Variants of a minibinder against a DUF1795 domain-containing protein

Target, a DUF1795 domain-containing protein from Nocardioidaceae: MTTSGTPSLSLAVPRRWATFDDPAPGVALVSRAPTPTPSGFTPELTLRTGPVDAPTLADWRREAMAALALQLDDLEVEDTDEVDLDGEPVGYARFSHLIGGIDVVCDQWAWLRGGIGVTLTGTVARVDYADYADLFEDVAATVRTGGGVSARAPGSAPPAGARW

Starting minibinder, 66 residues: MRDFFRSAAARRGYQFVEADRSLASPEEFVAEFLELIRSGELGRYPLVFLTPREFELLEEALRRAR

The predicted pose of the binder on its target:
């Protein structure tokens, strides 16, 4: 019996992509395109979970971007934003770095609920970004981080804080 | 985003999946991350971004292994 009484986590991924469920603790899912592009890089979606000590989404995202600078070769943060998905604030970042000499671009969305963070990251070679950016955004729009909370009855819902 | 589902043709190329919401402490995450390195499986999942705490723990663990 698992102790994972946490809310379900779901999303839509491309049907033709190879999807690996629960490949490691804290990594809920990885989905990879069936072949690399001519760049040699295989587009990938990664869904990660973990505890977040930061008190707010904004604090968390600032700290996360600083941590990426310690980890990644040639990190460039190209955009950060907070977007509204179904009435929930969601952190967004686009950043780039080098993987084996390939310039890759990442779109990342972050949900924070009750001290638990969820990130979805789509990664693709920069030369292919225009071809995959909409796909990443479409997938992000389907992420559900907590069915019970996000399914709060509409007539009793808070004015703007529909939860995921 | 509200029009995502109105683009049903685009949706035909997708499948919904339930992901296991396995929650790990920073210590548990780093321990499993090191296991992936040792087993040679890290290359299957190269895009795991560590939090500041996880990165600190990983560095410490690597120092102790030497």
């Amino acid at each position: 019996m698992t102790t994972s009484g946490t809310p379900s986590l779901s999303l839509a991924v491309p049907r033709r992509w190879a999807t690996f469920d629960d490949p490691a603790p804290g990594v809920a899912l990885v989905s990879r395109a069936p072949t690399p592009t001519p760049s040699g890089f295989t587009p990938e979606l990664t869904l990660r979970t973990g505890p977040v000590d930061a008190p707010t989404l904004a604090d968390w995202r600032r700290e996360a971007m600083a941590a990426l600078a310690l980890q990644l070769d040639d990190l460039e943060v190209e955009d950060t934003d907070e977007v509204d998905l179904d009435g929930e604030p969601v952190g967004y970042a686009r950043f780039s770095h080098l993987i084996g000499g390939i310039d890759v671009v990442c779109d990342q969305w972050a949900w924070l609920r009750g001290g638990i963070g969820v990130t979805l990251t789509g990664t693709v070679a920069r030369v292919d970004y225009a071809d995959y950016a909409d796909l990443f955004e479409d997938v992000a729009a389907t992420v559900r981080t907590g069915g019970g909370v996000s399914a709060r009855a509409p007539g009793s819902a808070p004015p703007a804080g529909a939860r995921w | 985003m509200r029009d995502f589902f109105r683009s049903a043709a685009a949706r035909r190329g997708y499948q919904f999946v339930e992901a296991d919401r396995s929650l790990a402490s920073p210590e548990e995450f780093v321990a499993e991350f090191l296991e992936l390195i040792r087993s040679g499986e890290l290359g299957r999942y190269p895009l795991v971004f560590l939090t500041p705490r996880e990165f600190e723990l990983l560095e410490e663990a690597l120092r102790r292994a030497r």

The binder's strand pairs with target Leu9 to Val13, and the following loop lies against target Pro25, Gly50 and Ile116. Further along, binder Phe49 sits among target Leu68, Leu72 and Phe95, while binder Glu54 forms a salt bridge with target Arg48.

All structures and outcomes here are computed rather than measured. Each variant is made from and compared with the template, the best design up to that point.

1. The variant with asparagine in place of Ser22, modelled with the target, is seemingly a stronger binder. In this loop, serine makes a backbone hydrogen bond to target Thr49. Asparagine instead bonds to target Asp22 and the backbone of Ala24, Gly26 and Val27, and in the shifted pose binder Arg21 takes over the Thr49 bond. An amide, both donor and acceptor, plausibly suits this target loop. The mutation is kept.

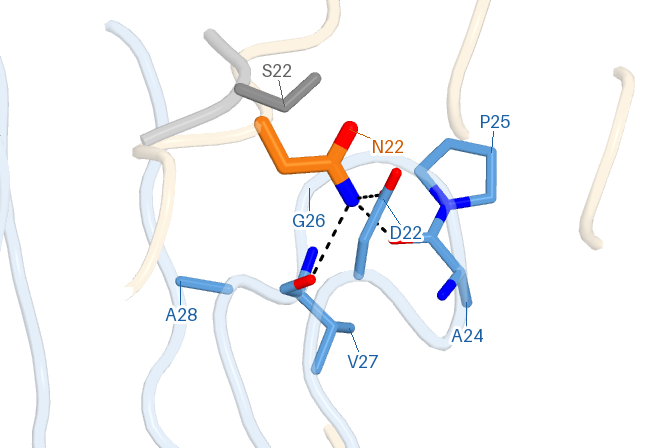
Asparagine (orange) in place of Ser22 (gray), with target Asp22 and Ala24 to Ala28 (blue). The close-ups each come from a single predicted structure, whose polar contacts are dashed; the text goes by what most predictions agree on, which may be fewer bonds.

2. With isoleucine in place of Glu18, predicted binding deteriorates sharply. This strand glutamate only grazes target Ser8, Leu9 and Ser10, and the variant cannot be placed reliably. Such slight contacts do not explain the loss.

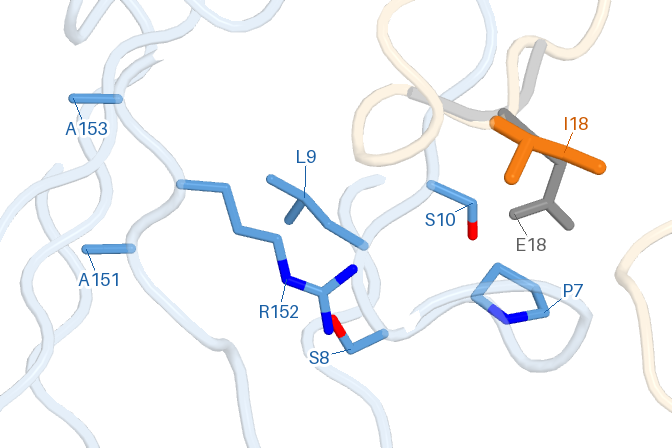
Isoleucine in place of Glu18, with target Pro7 to Ser10.

3. Relative to the template, serine in place of Leu23 lowers predicted affinity. The loop leucine rests against target Thr49, Gly50 and Ile116, whereas the variant has no dependable pose. Small, polar serine probably cannot reproduce that fit.

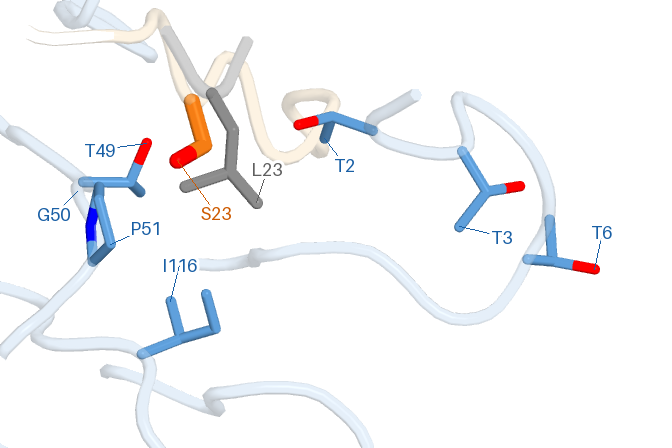
Serine in place of Leu23, with target Thr49, Gly50 and Ile116.

4. With methionine in place of Arg6 and leucine in place of Asn22, modelled affinity is seemingly lower. Arg6, in the first helix, has no lasting target contact, while leucine cannot make the side-chain hydrogen bonds of Asn22. Their loss is a plausible cause, but the pose is uncertain and neither mutation is tested alone.

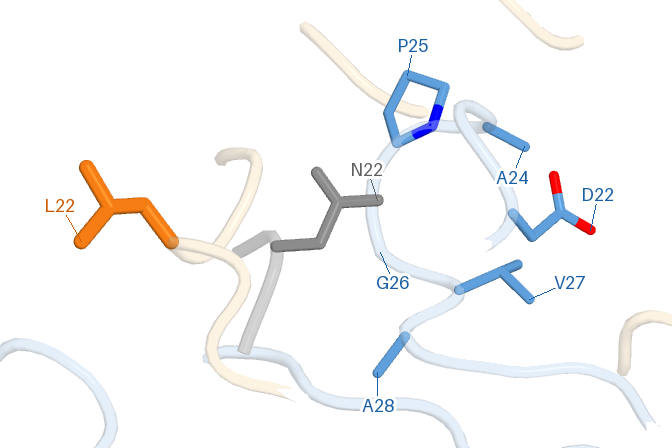
Leucine in place of Asn22, with target Asp22, Ala24 and Val27.

5. Per the model, leucine in place of Gly13 probably impairs recognition severely. The glycine, just before the strand, shares a backbone hydrogen bond with target Arg15, and the variant yields no reliable complex. The loop may need a conformation that glycine adopts more readily.

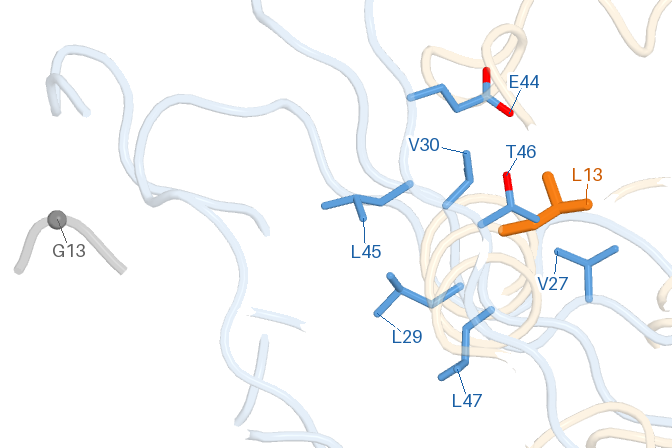
Leucine in place of Gly13, overlaid on the template's pose, with target Val27, Leu29 and Glu44.

6. The variant with alanine in place of Phe5 and glutamate in place of Arg44 is, as modelled, seemingly no different as a binder. Helix position 5 has no steady target contact either way. Loop position 44 bonds to target Arg32 through its backbone, which may explain why charge reversal is tolerated. Binder Arg2 gains a salt bridge with target Asp86, without evident benefit. Neither mutation is kept.

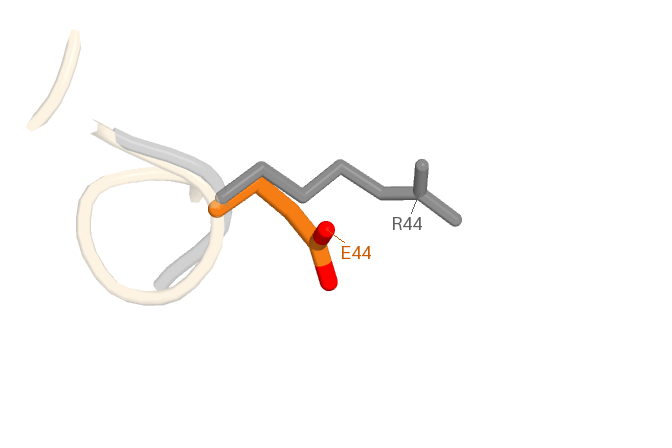
Glutamate in place of Arg44, with no target residue near enough to show.

7. With glutamate in place of Phe16 and phenylalanine in place of Glu32, predicted binding improves. Strand position 16 gives up most of its packing against target Ser10 and Leu11. In the second helix, the new ring covers target Ala24 as well as Pro25, a nonpolar patch that may suit it better than a carboxylate. The pose shifts, and binder Asn22 loses its bond to target Asp22. Both mutations are kept, their separate effects unknown.

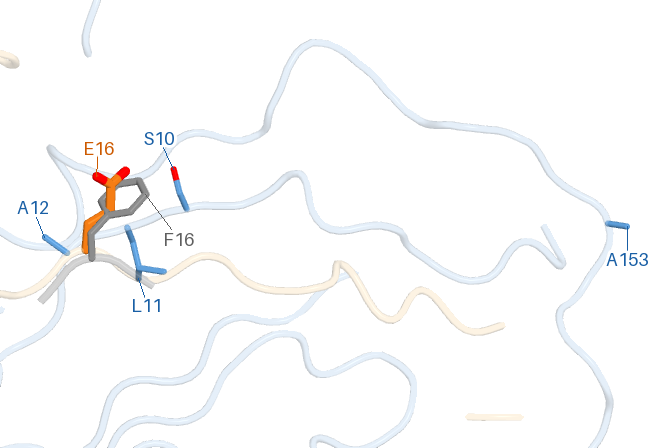
Glutamate in place of Phe16, with target Ser10, Leu11 and Ala12.

8. Against the template, asparagine in place of Val17 greatly lowers predicted affinity. The strand valine pairs its backbone with target Leu11 and nestles among Leu11, Val13 and Leu29; the variant has no trustworthy placement. A polar amide is probably ill suited to this hydrophobic cluster.

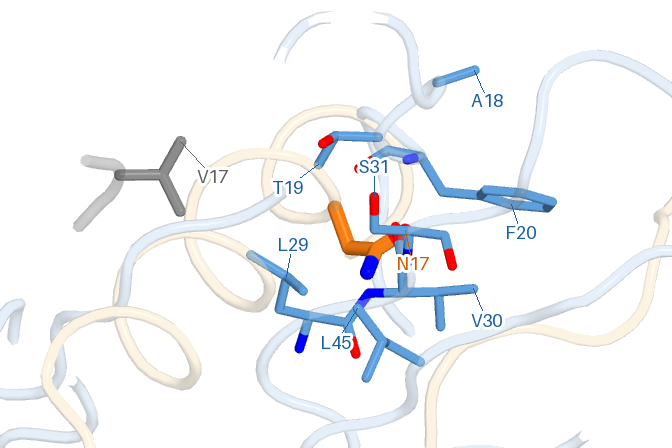
Asparagine in place of Val17, overlaid on the template's pose, with target Thr19, Phe20 and Leu29.

9. With phenylalanine in place of Leu23, computed affinity is seemingly lower. The ring retains leucine's partners and adds target Pro51, but neighbouring binder Arg21 and Asn22 lose backbone bonds to target Thr49 and Gly26, respectively. The extra bulk may displace the loop.

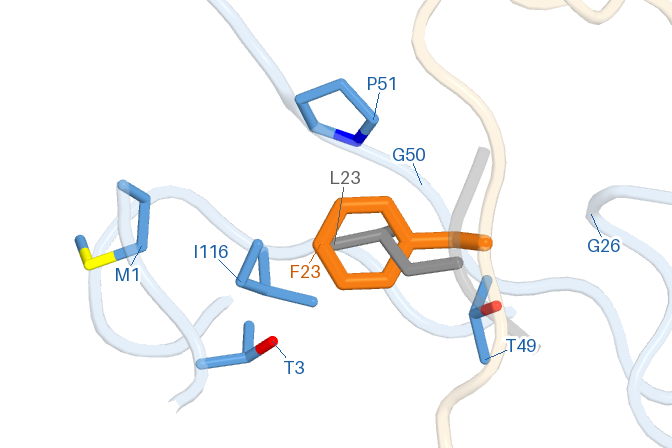
Phenylalanine in place of Leu23, with target Thr49 to Pro51 and Ile116.

10. According to the model, tyrosine in place of Val17 probably weakens recognition greatly. No reliable pose remains. Taken with the asparagine result, this suggests that target Leu11, Val13 and Leu29 prefer a side chain both compact and nonpolar.

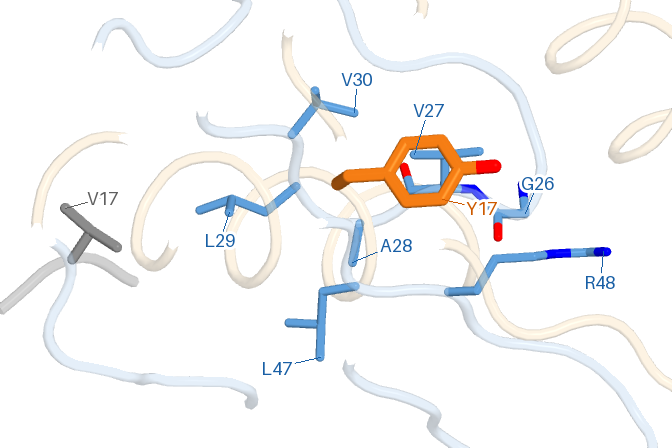
Tyrosine in place of Val17, overlaid on the template's pose, with target Gly26 to Val30.

11. The variant with phenylalanine in place of Ala10 is modelled as a much weaker binder. This first-helix alanine has no persistent target contact, and the variant's placement is uncertain, so contacts offer no explanation. The ring might disturb the binder's own fold.

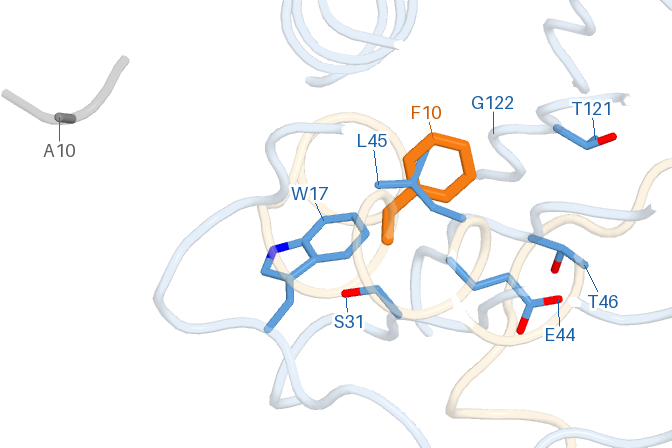
Phenylalanine in place of Ala10, overlaid on the template's pose, with target Trp17 and Glu44 to Thr46.

12. With arginine in place of Leu23, predicted binding deteriorates. Arginine only brushes target Thr49 and leaves Gly50 and Ile116. The pose shifts, and binder Asn22 loses its bonds to target Gly26 and Val27. Alongside serine and phenylalanine, this points to a preference for a medium-sized aliphatic residue.

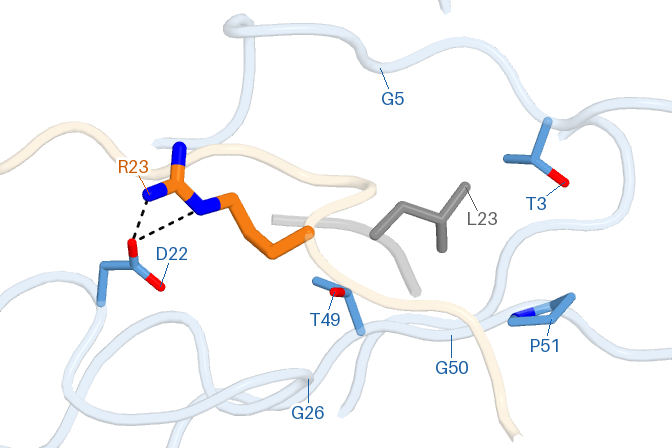
Arginine in place of Leu23, with target Gly26, Thr49 and Gly50.

13. With the template as baseline, methionine in place of Phe29 greatly raises predicted affinity. This second-helix position trades contact with target Arg48 for Pro25. As the pose shifts, binder Tyr14, Tyr45 and Val48 gain packing against target Asp138, Ala24 and Val27, respectively, although some other contacts lapse. Flexible methionine may let the binder settle better than a rigid ring does. The mutation is kept.

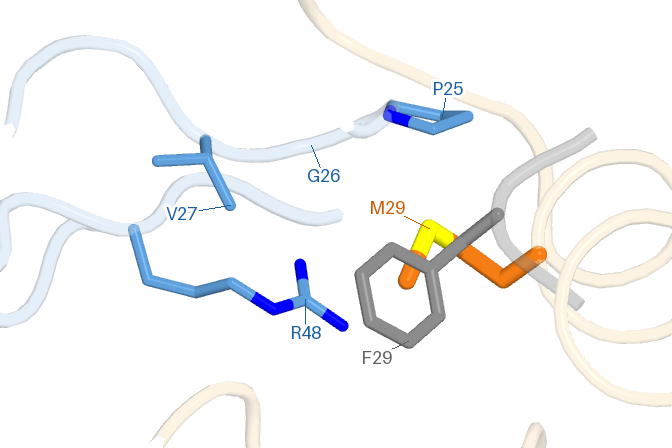
Methionine in place of Phe29, with target Pro25, Val27 and Arg48.

14. With glutamate in place of Arg21, expected affinity is seemingly lower. The loop arginine bonds to the backbone of target Pro7 and Thr145. Glutamate keeps the Leu9 and Thr49 contacts but bonds to target Ser8 instead. Its inability to donate hydrogen bonds to backbone carbonyls may account for the decline.

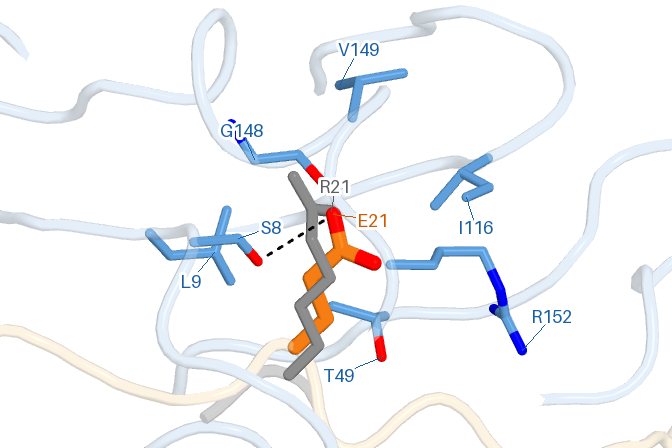
Glutamate in place of Arg21, with target Ser8, Leu9 and Thr49.

15. Per the model, arginine in place of Pro52 probably impairs recognition. The proline, in the third helix, lies against target Glu63, Ala64 and Ala67, whereas arginine reaches Leu70 instead. A compact ring may fit this alanine-lined helical surface better.

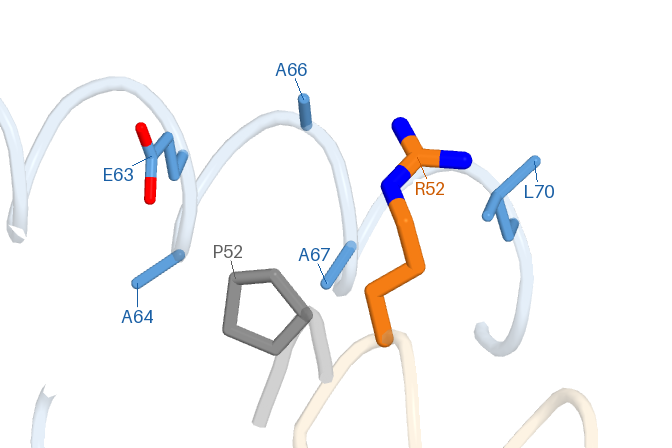
Arginine in place of Pro52, with target Glu63, Ala64, Ala67 and Leu70.

16. The variant with lysine in place of Phe49, modelled in complex, is seemingly a weaker binder. Lysine preserves this loop's backbone bond to target Arg48 and its packing against Leu68, Leu72 and Phe95, and adds a hydrogen bond to His97. That bond probably does not repay the cost of putting a charge among hydrophobic residues.

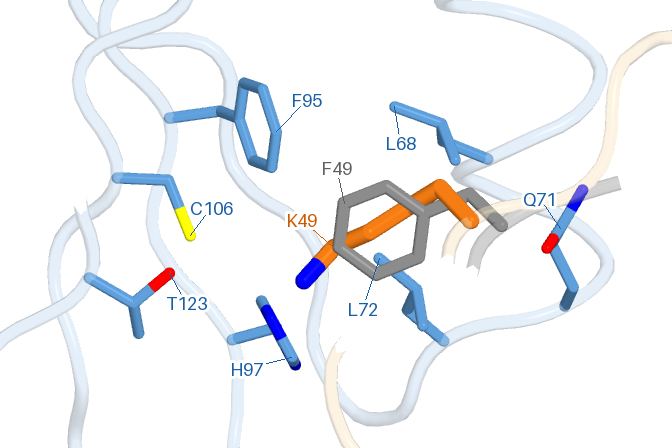
Lysine in place of Phe49, with target Leu68, Leu72, Phe95 and His97.

17. With glycine in place of Leu47, predicted binding improves. The loop leucine contacts target Glu44, Ile99 and Thr123, while glycine scarcely meets the surface. The pose shifts, giving binder Asn22 and Arg44 backbone bonds to target Thr49 and Arg32, respectively, and bringing binder Met29 against target Arg48. A smaller, more flexible residue may allow better seating elsewhere. The mutation is kept.

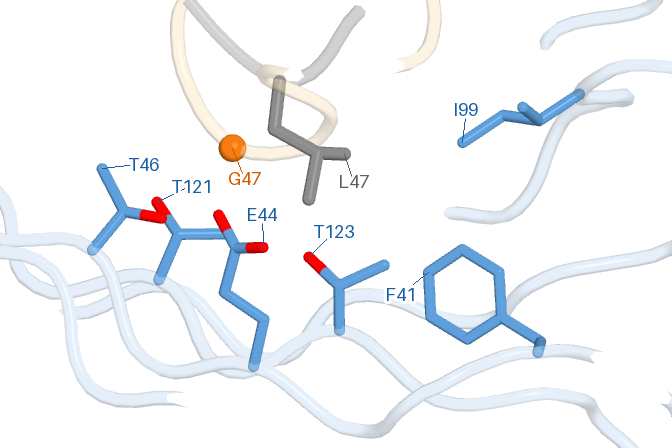
Glycine in place of Leu47, with target Glu44, Thr46, Ile99 and Thr123.

The best design carries Glu16, Asn22, Met29, Phe32 and Gly47, and is predicted to bind far better than the start, with a confidently modelled interface.

Final sequence: MRDFFRSAAARRGYQEVEADRNLASPEEMVAFFLELIRSGELGRYPGVFLTPREFELLEEALRRAR

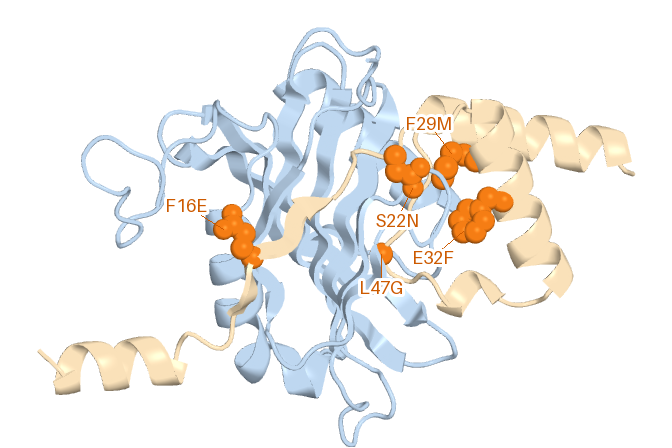
The final complex, with the target pale blue, the binder pale orange and side chains that differ from the start as orange spheres.

The predictions favor a binder strand paired with target Leu9 to Val13, preceded by Gly13 and presenting compact, hydrophobic Val17 to target Leu11, Val13 and Leu29. In the following binder loop, they favor hydrogen-bond donors at 21 and 22 (arginine and asparagine) and leucine at 23. Binder Met29 and Phe32 provide nonpolar cover around target Pro25, although Phe32 is tested only together with Glu16. Binder Phe49 and Pro52 suit the nonpolar surface along the target helix, while glycine is preferred to leucine at 47.

The predictions disfavor bulk at binder positions 10, 13, 17 and 23, polar replacements at 17, 23, 49 and 52, glutamate at 21 and isoleucine at 18. A new local contact is not sufficient, since phenylalanine at 23 and lysine at 49 each gain one yet lower predicted affinity.